# Fitting a minibinder to a biotin carboxyl carrier protein

A methionine sits on a loop of the target, the biotin carboxyl carrier protein of Saccharopolyspora acetyl-CoA carboxylase. A helical minibinder of 68 residues lies against this methionine and the neighboring loops and strands. All structures and binding changes here are computed predictions, and none has been measured.

Target: MSTVEAHVPGVFYRRPSPDAAPFIEAGSVVEAGQTIALIEIMKTFNEVKADKSCRVSKILLDDGDEVDVGQTMFEVDEP

Starting binder: SYEIERLVKELRRVAGDEEEEAFREIVEIVIKQIRKGVPEKYIVEFIRNMIKKMRKEKREREARRRHQ

Modelled complex:
């Protein structure tokens, strides 16, 4: 089990827009470079990307939650 | 780090006086990233995104003035 931490502070979003499906769900297998969330800071959306292939076992935040630098957003394990 | 310093200087130049408050906010975020041990590649990406955004906003502002 590993974790993915926020690299920028801001507002966390699971989806690219309010009416879109989430980027991923708990249980999703993702590839390196795949976008799994957004963080909005200073009116700019920053992509959160998987740095390697992994399975997202837990999503700790929801749309609109504030996140700070270093805060855990996801738990991941081997795909 | 040399790359972070270079990008902060570029951000300062792009921001100018008009965007001094935004520049200060970005620098405060970068300082926190460094204190928290954020890998340099993500700090670099963040600053590059801010520079890109600022350049785009300045181009859009200039375009609006030309249509008055």
């Amino acid at each position: 089990m590993s974790t993915v931490e926020a690299h920028v502070p801001g507002v966390f979003y699971r989806r690219p827009s309010p009416d879109a499906a989430p980027f991923i769900e708990a249980g999703s297998v993702v590839e390196a470079g795949q976008t799994i969330a957004l963080i909005e800071i200073m009116k700019t959306f920053n992509e959160v990307k998987a740095d390697k292939s992994c399975r997202v076992s837990k999503i700790l935040l929801d749309d609109g939650d504030e996140v700070d630098v270093g805060q855990t957003m996801f738990e991941v394990d081997e795909p | 780090s040399y790359e972070i310093e270079r990008l902060v200087k570029e951000l300062r130049r792009v921001a100018g006086d008009e965007e001094e408050e935004a520049f200060r906010e970005i620098v405060e975020i970068v300082i926190k990233q460094i204190r928290k041990g954020v890998p340099e590649k993500y700090i670099v990406e963040f600053i590059r995104n801010m520079i890109k955004k600022m350049r785009k906003e300045k181009r859009e502002r200039e375009a609006r003035r030309r249509h008055q």

Each design makes one or more swaps in the parent, meaning the best binder so far.

## The surface around target His7, Val8 and Pro9

The first design is Lys32Ile/Tyr42Phe/Met50Ala. On binder helix 2, Lys32 forms a salt bridge with target Asp68 and touches Val69; on helix 3, Tyr42 meets target His7 and Met50 meets Thr44. The variant shows far poorer predicted binding and cannot be placed reliably on the target. Losing the charge pair or methionine's bulk could matter, but the swaps cannot be judged separately.

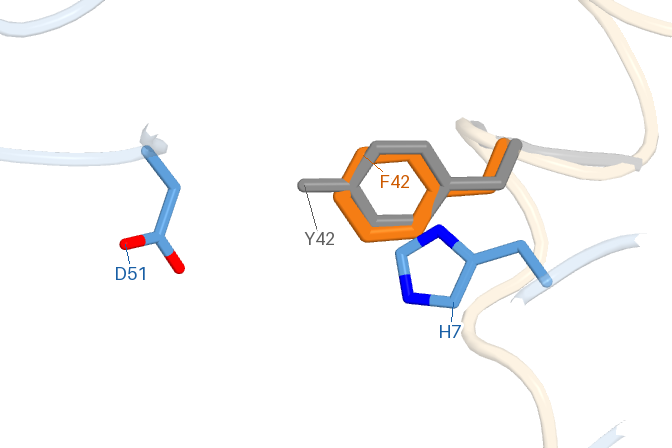
Tyr42Phe, overlaid on the parent's pose near target His7 and Asp51, with the old side chain gray, the new one orange and target residues blue. Here and below, any dashes link polar atoms that lie close in one sampled model; some don't hold up in repeat predictions, and the text doesn't count them.

Ile29Thr/Val38Ile/Tyr42Val alters binder Ile29, which rests against target Pro9 and Ile41 from helix 2, along with loop residue Val38 and Tyr42, both against target His7. The modelled hold becomes much looser, and no dependable arrangement emerges. Polar threonine may suit that greasy patch poorly, though either other swap could be responsible.

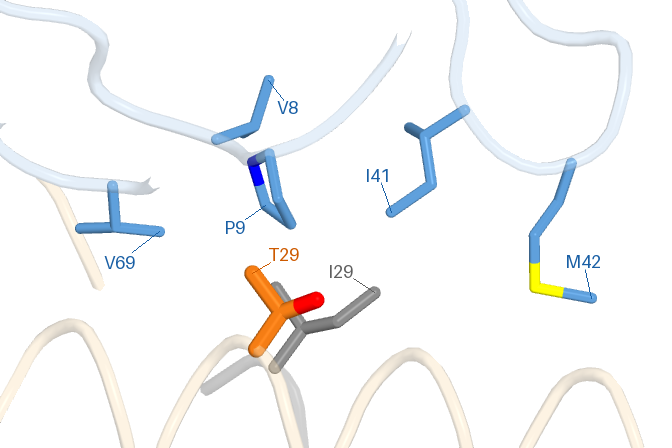
Ile29Thr among target Val8, Pro9, Ile41, Met42 and Val69.

Phe46Val replaces the helix 3 ring that leans on target Val8. Introduced into the parent, it produces a large loss in predicted binding, and the binder's placement becomes uncertain. Valine is also hydrophobic, so the position probably depends on the ring's reach and breadth.

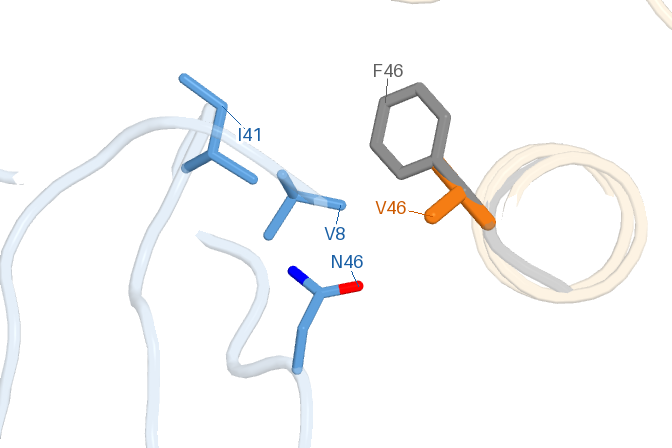
Phe46Val, overlaid on the parent's pose near target Val8, Ile41 and Asn46.

## The target's Met42 loop

Glu25Val changes a helix 2 glutamate lying along target Met42. This variant shows much poorer computed binding. Val25 still meets the methionine, but binder Val38 leaves target His7 and binder Lys53 leaves target Lys43. Valine branches close to the backbone and is less comfortable in helices, which might disturb the fit farther away.

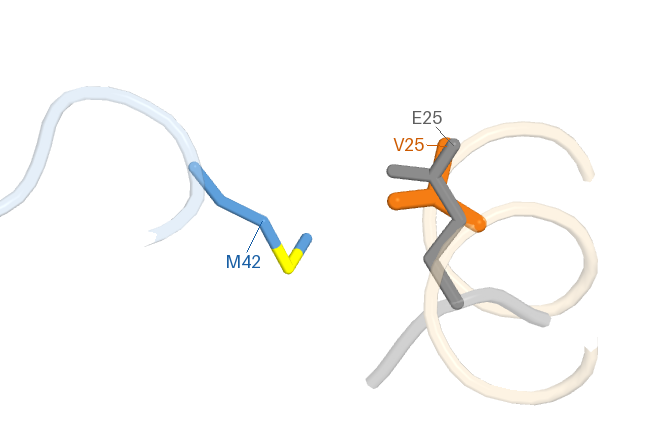
Glu25Val beside target Met42.

One helical turn earlier, Ala22Ile enlarges a binder residue that only grazes target Met42. The predicted effect is a far looser hold. Ile22 finds no lasting partner, and the binder shifts. Its Ile29 reaches target Met42, its Gln33 trades a hydrogen bond to the His7 backbone for contacts with Pro9 and Asp68, and its Lys32 leaves Asp68 and Val69. Perhaps the original arrangement has too little room for isoleucine.

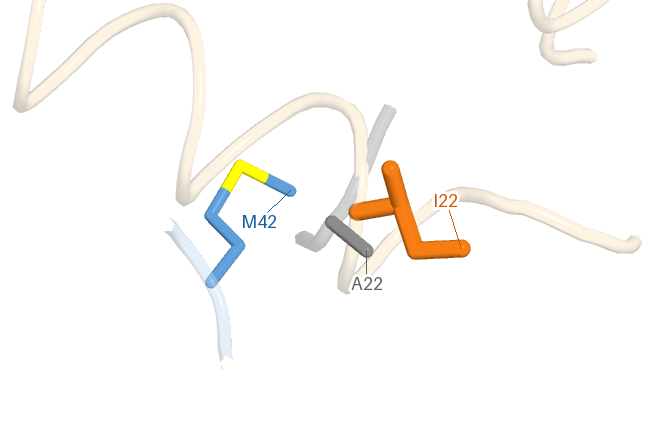
Ala22Ile near target Met42.

Lys53Gln removes the charge from a helix 3 side chain resting on target Lys43. It produces a gain in predicted binding, and this design becomes the parent. Gln53 only brushes target Met42, Lys43 and Thr44, but hydrogen bonds appear from binder Tyr42 to target Asp51 and from binder Asn49 to target Asn46. Glutamine plausibly relieves repulsion between the lysines while keeping this spot polar.

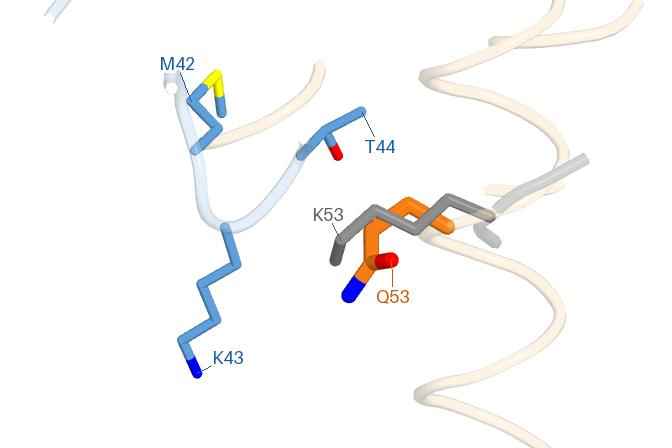
Lys53Gln beside target Met42, Lys43 and Thr44.

## Binder helix 3 and the loop before it

Tyr42Lys replaces the binder ring that now touches target His7 and hydrogen-bonds to Asp51. The variant shows far poorer modelled binding. Lys42 settles against target Gly70 as the binder moves, with the same contacts gained and lost elsewhere as under Ala22Ile. The lysine forms no salt bridge here, so it may offer little in return for tyrosine's contacts.

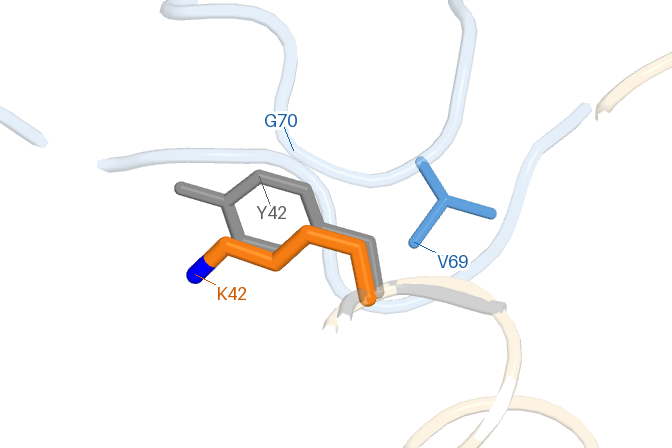
Tyr42Lys near target Val69 and Gly70, with the parent overlaid on the new pose.

Asn49Ile puts a hydrocarbon where the binder's amide hydrogen-bonds to target Asn46. The expected hold is much looser, with no trustworthy placement. Isoleucine cannot make that hydrogen bond, which may account for the loss in this parent.

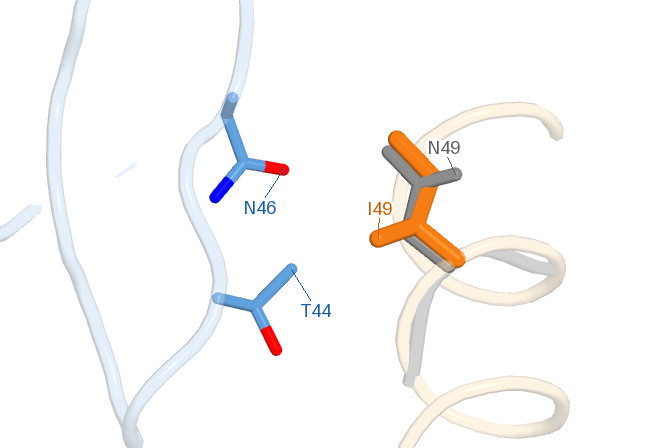
Asn49Ile, overlaid on the parent's pose near target Thr44 and Asn46.

Glu62Arg reverses a charge far along helix 3, where the binder makes no regular contact with the target. It produces essentially no net change in predicted binding and is not kept. Arginine finds no partner either, presumably because it is too far away.

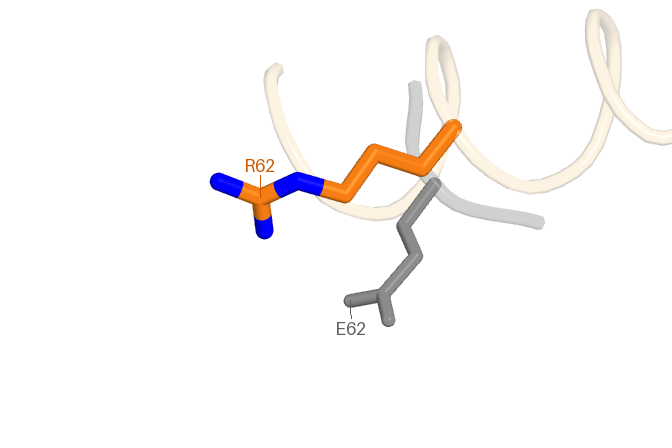
Glu62Arg, with no target residue close enough to draw.

Tyr2Glu/Glu20Ala/Asn49Ile combines swaps in helices 1 and 2, at positions outside the interface, with removal of the amide bonded to target Asn46. The variant shows much poorer predicted binding and has no well-defined position on the target. This resembles Asn49Ile alone, so the added swaps evidently do not compensate for it.

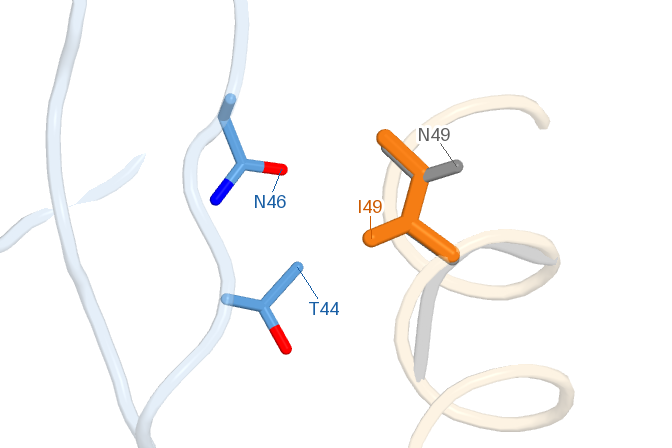
Asn49Ile from this combination, overlaid on the parent's pose beside target Thr44 and Asn46.

Gln53Ile revisits the binder position that skims target Met42, Lys43 and Thr44. The computed hold is far looser, and the complex can no longer be modelled with confidence. Isoleucine is as uncharged as glutamine, so neutrality alone cannot explain the earlier gain. Polarity or flexibility probably matters too.

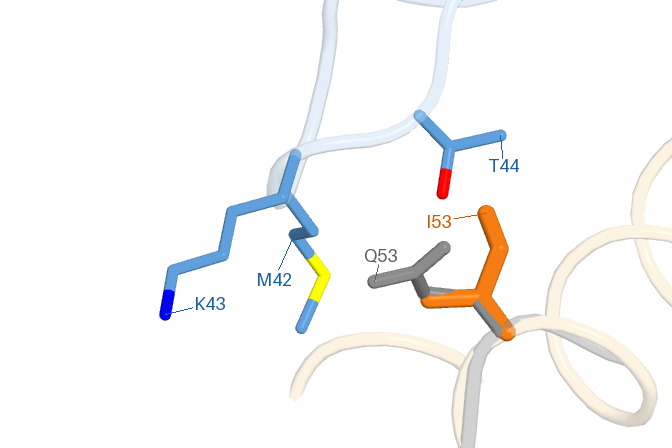
Gln53Ile, overlaid on the parent's pose near target Met42, Lys43 and Thr44.

Val38Gln lengthens the residue that touches target His7 from the loop between helices 2 and 3. In the parent, it produces a large loss in expected binding. Gln38 keeps that contact and also reaches target Val69, so the contacts do not explain the result. One possibility is the cost of partly burying an amide without a hydrogen-bond partner.

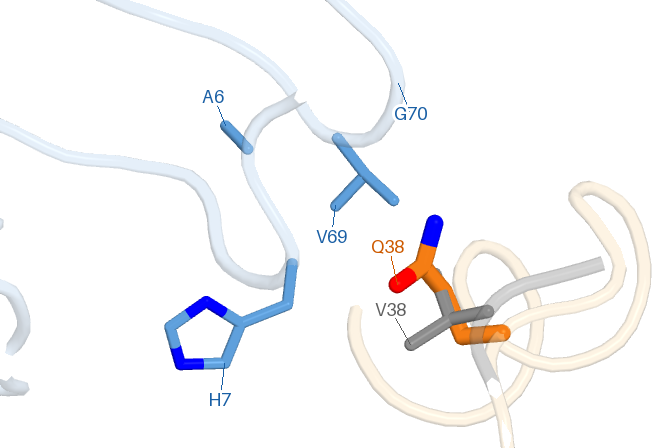
Val38Gln among target Ala6, His7, Val69 and Gly70.

Asn49Ile/Met54Val/Lys56Glu falls entirely in helix 3. Of the old residues, only Asn49 consistently engages the target, at Asn46. The variant shows far poorer computed binding, and its placement is unresolved. Asn49Ile could be enough to explain this, leaving the effects of the other swaps unknown.

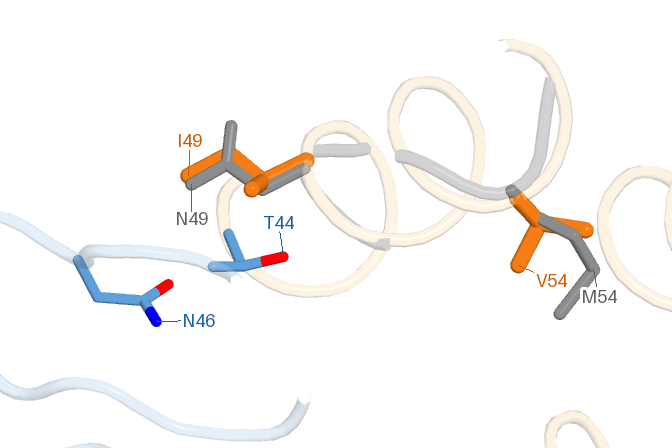
Asn49Ile and Met54Val, overlaid on the parent's pose near target Thr44 and Asn46.

Glu28Arg/Asn49Ile/Lys56Glu again replaces the partner of target Asn46, while reversing charges at non-contacting positions in helices 2 and 3. The predicted hold is much looser. The binder shifts, and Ile49 lies against target His7 and Val8, while Arg28 and Glu56 stay unengaged. Binder Ile29 exchanges target Pro9 for Met42, and binder Lys32 gives up Asp68 and Val69, which binder Lys36 and Tyr42 respectively pick up. Finding a surface for isoleucine is apparently not sufficient.

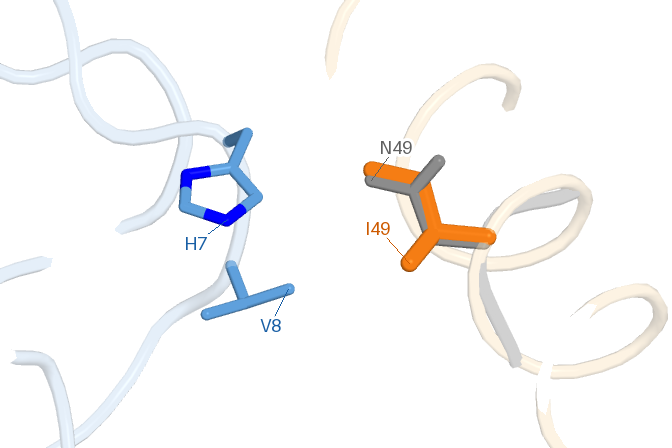
Asn49Ile against target His7 and Val8, with the parent overlaid on the new pose.

Glu40Ala/Tyr42Lys/Asn49Ile lies in helix 3. Binder Glu40 has no regular partner, Tyr42 meets target His7 and Asp51, and Asn49 bonds to target Asn46. Together the swaps produce a gain in predicted binding, and this design becomes the parent.

The binder shifts, with Lys42 forming a salt bridge to target Glu5 and touching Gly70, and Ile49 covering target His7 and Val8. Ala40 stays out of contact. Binder Ile29 moves from target Pro9 to Met42, binder Gln33 gains Pro9 and Asp68, and binder Lys32 releases Asp68 and Val69. Tyr42Lys and Asn49Ile each fared badly alone, so they may support a shared arrangement that satisfies both the charge and the hydrocarbon. Glu40Ala could also contribute, and the credit belongs to the combination.

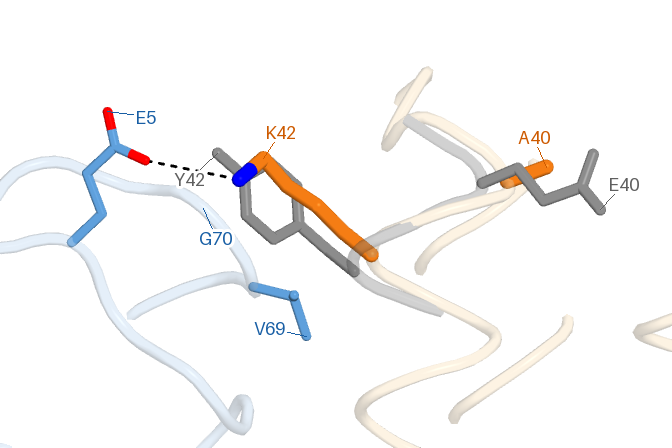
Tyr42Lys and Glu40Ala with target Glu5, Val69 and Gly70, the parent overlaid on the new pose.

## Binder helix 1

Lys9Arg exchanges one positive side chain for another at a helix 1 position with no persistent target contact. The variant shows practically unchanged predicted binding, so the parent stays. Arg9 also remains out of contact, which probably explains the indifference.

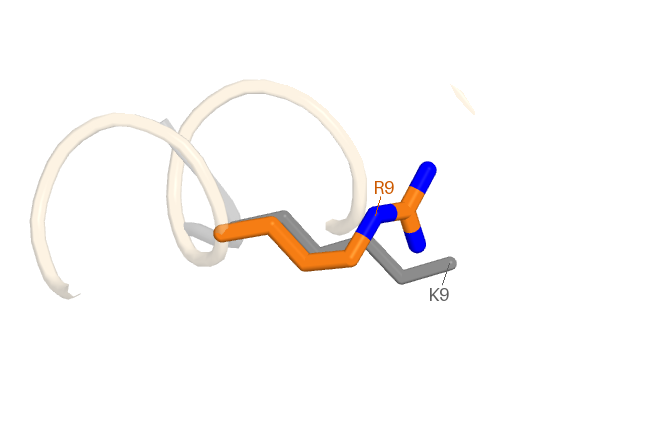
Lys9Arg, with no target residue near enough to show.

## What the target wants from a binder

The best design overall is Glu40Ala/Tyr42Lys/Asn49Ile/Lys53Gln. It is predicted to bind far better than the starting binder, and its interface is modelled with confidence.

Final binder: SYEIERLVKELRRVAGDEEEEAFREIVEIVIKQIRKGVPAKKIVEFIRIMIKQMRKEKREREARRRHQ

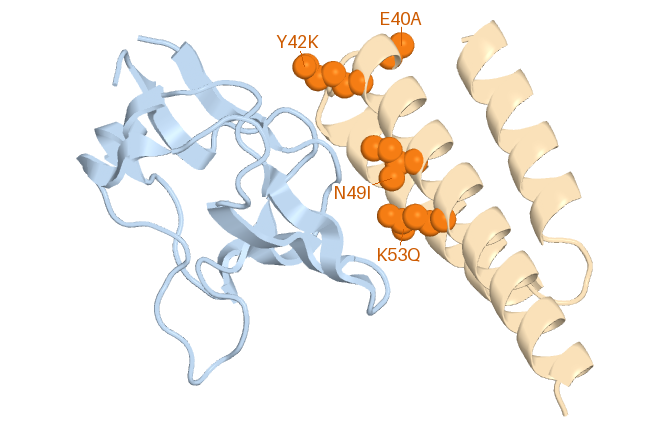
The whole final complex, with the target pale blue, the binder pale orange and side chains that differ from the start as orange spheres.

The predictions favor a hydrophobic center. A large aromatic residue, binder Phe46, spans target Val8, Pro9, Ile41 and Val69. Binder Ile29 covers target Ile41 and joins Glu25 and Ile26 around target Met42, while the compact, nonpolar binder Val38 meets target Val69.

Around that center, they favor matched polar groups. Binder Gln33 hydrogen-bonds to target Asp68 and the Val69 backbone, binder Lys36 pairs with Asp68, and the neutral binder Gln53 now hydrogen-bonds to target Asn46. A lysine at binder position 42, facing target Glu5, and an isoleucine at 49, over target His7 and Val8, are favored only in the design that combines them with Ala40.

In the parents tested, the predictions argue against shrinking binder Phe46, putting branched hydrophobic residues at positions 22, 25 or 53, placing glutamine at 38, or making either the Lys42 or the Ile49 swap alone. The swaps at binder positions 9 and 62, away from the interface, make little computed difference.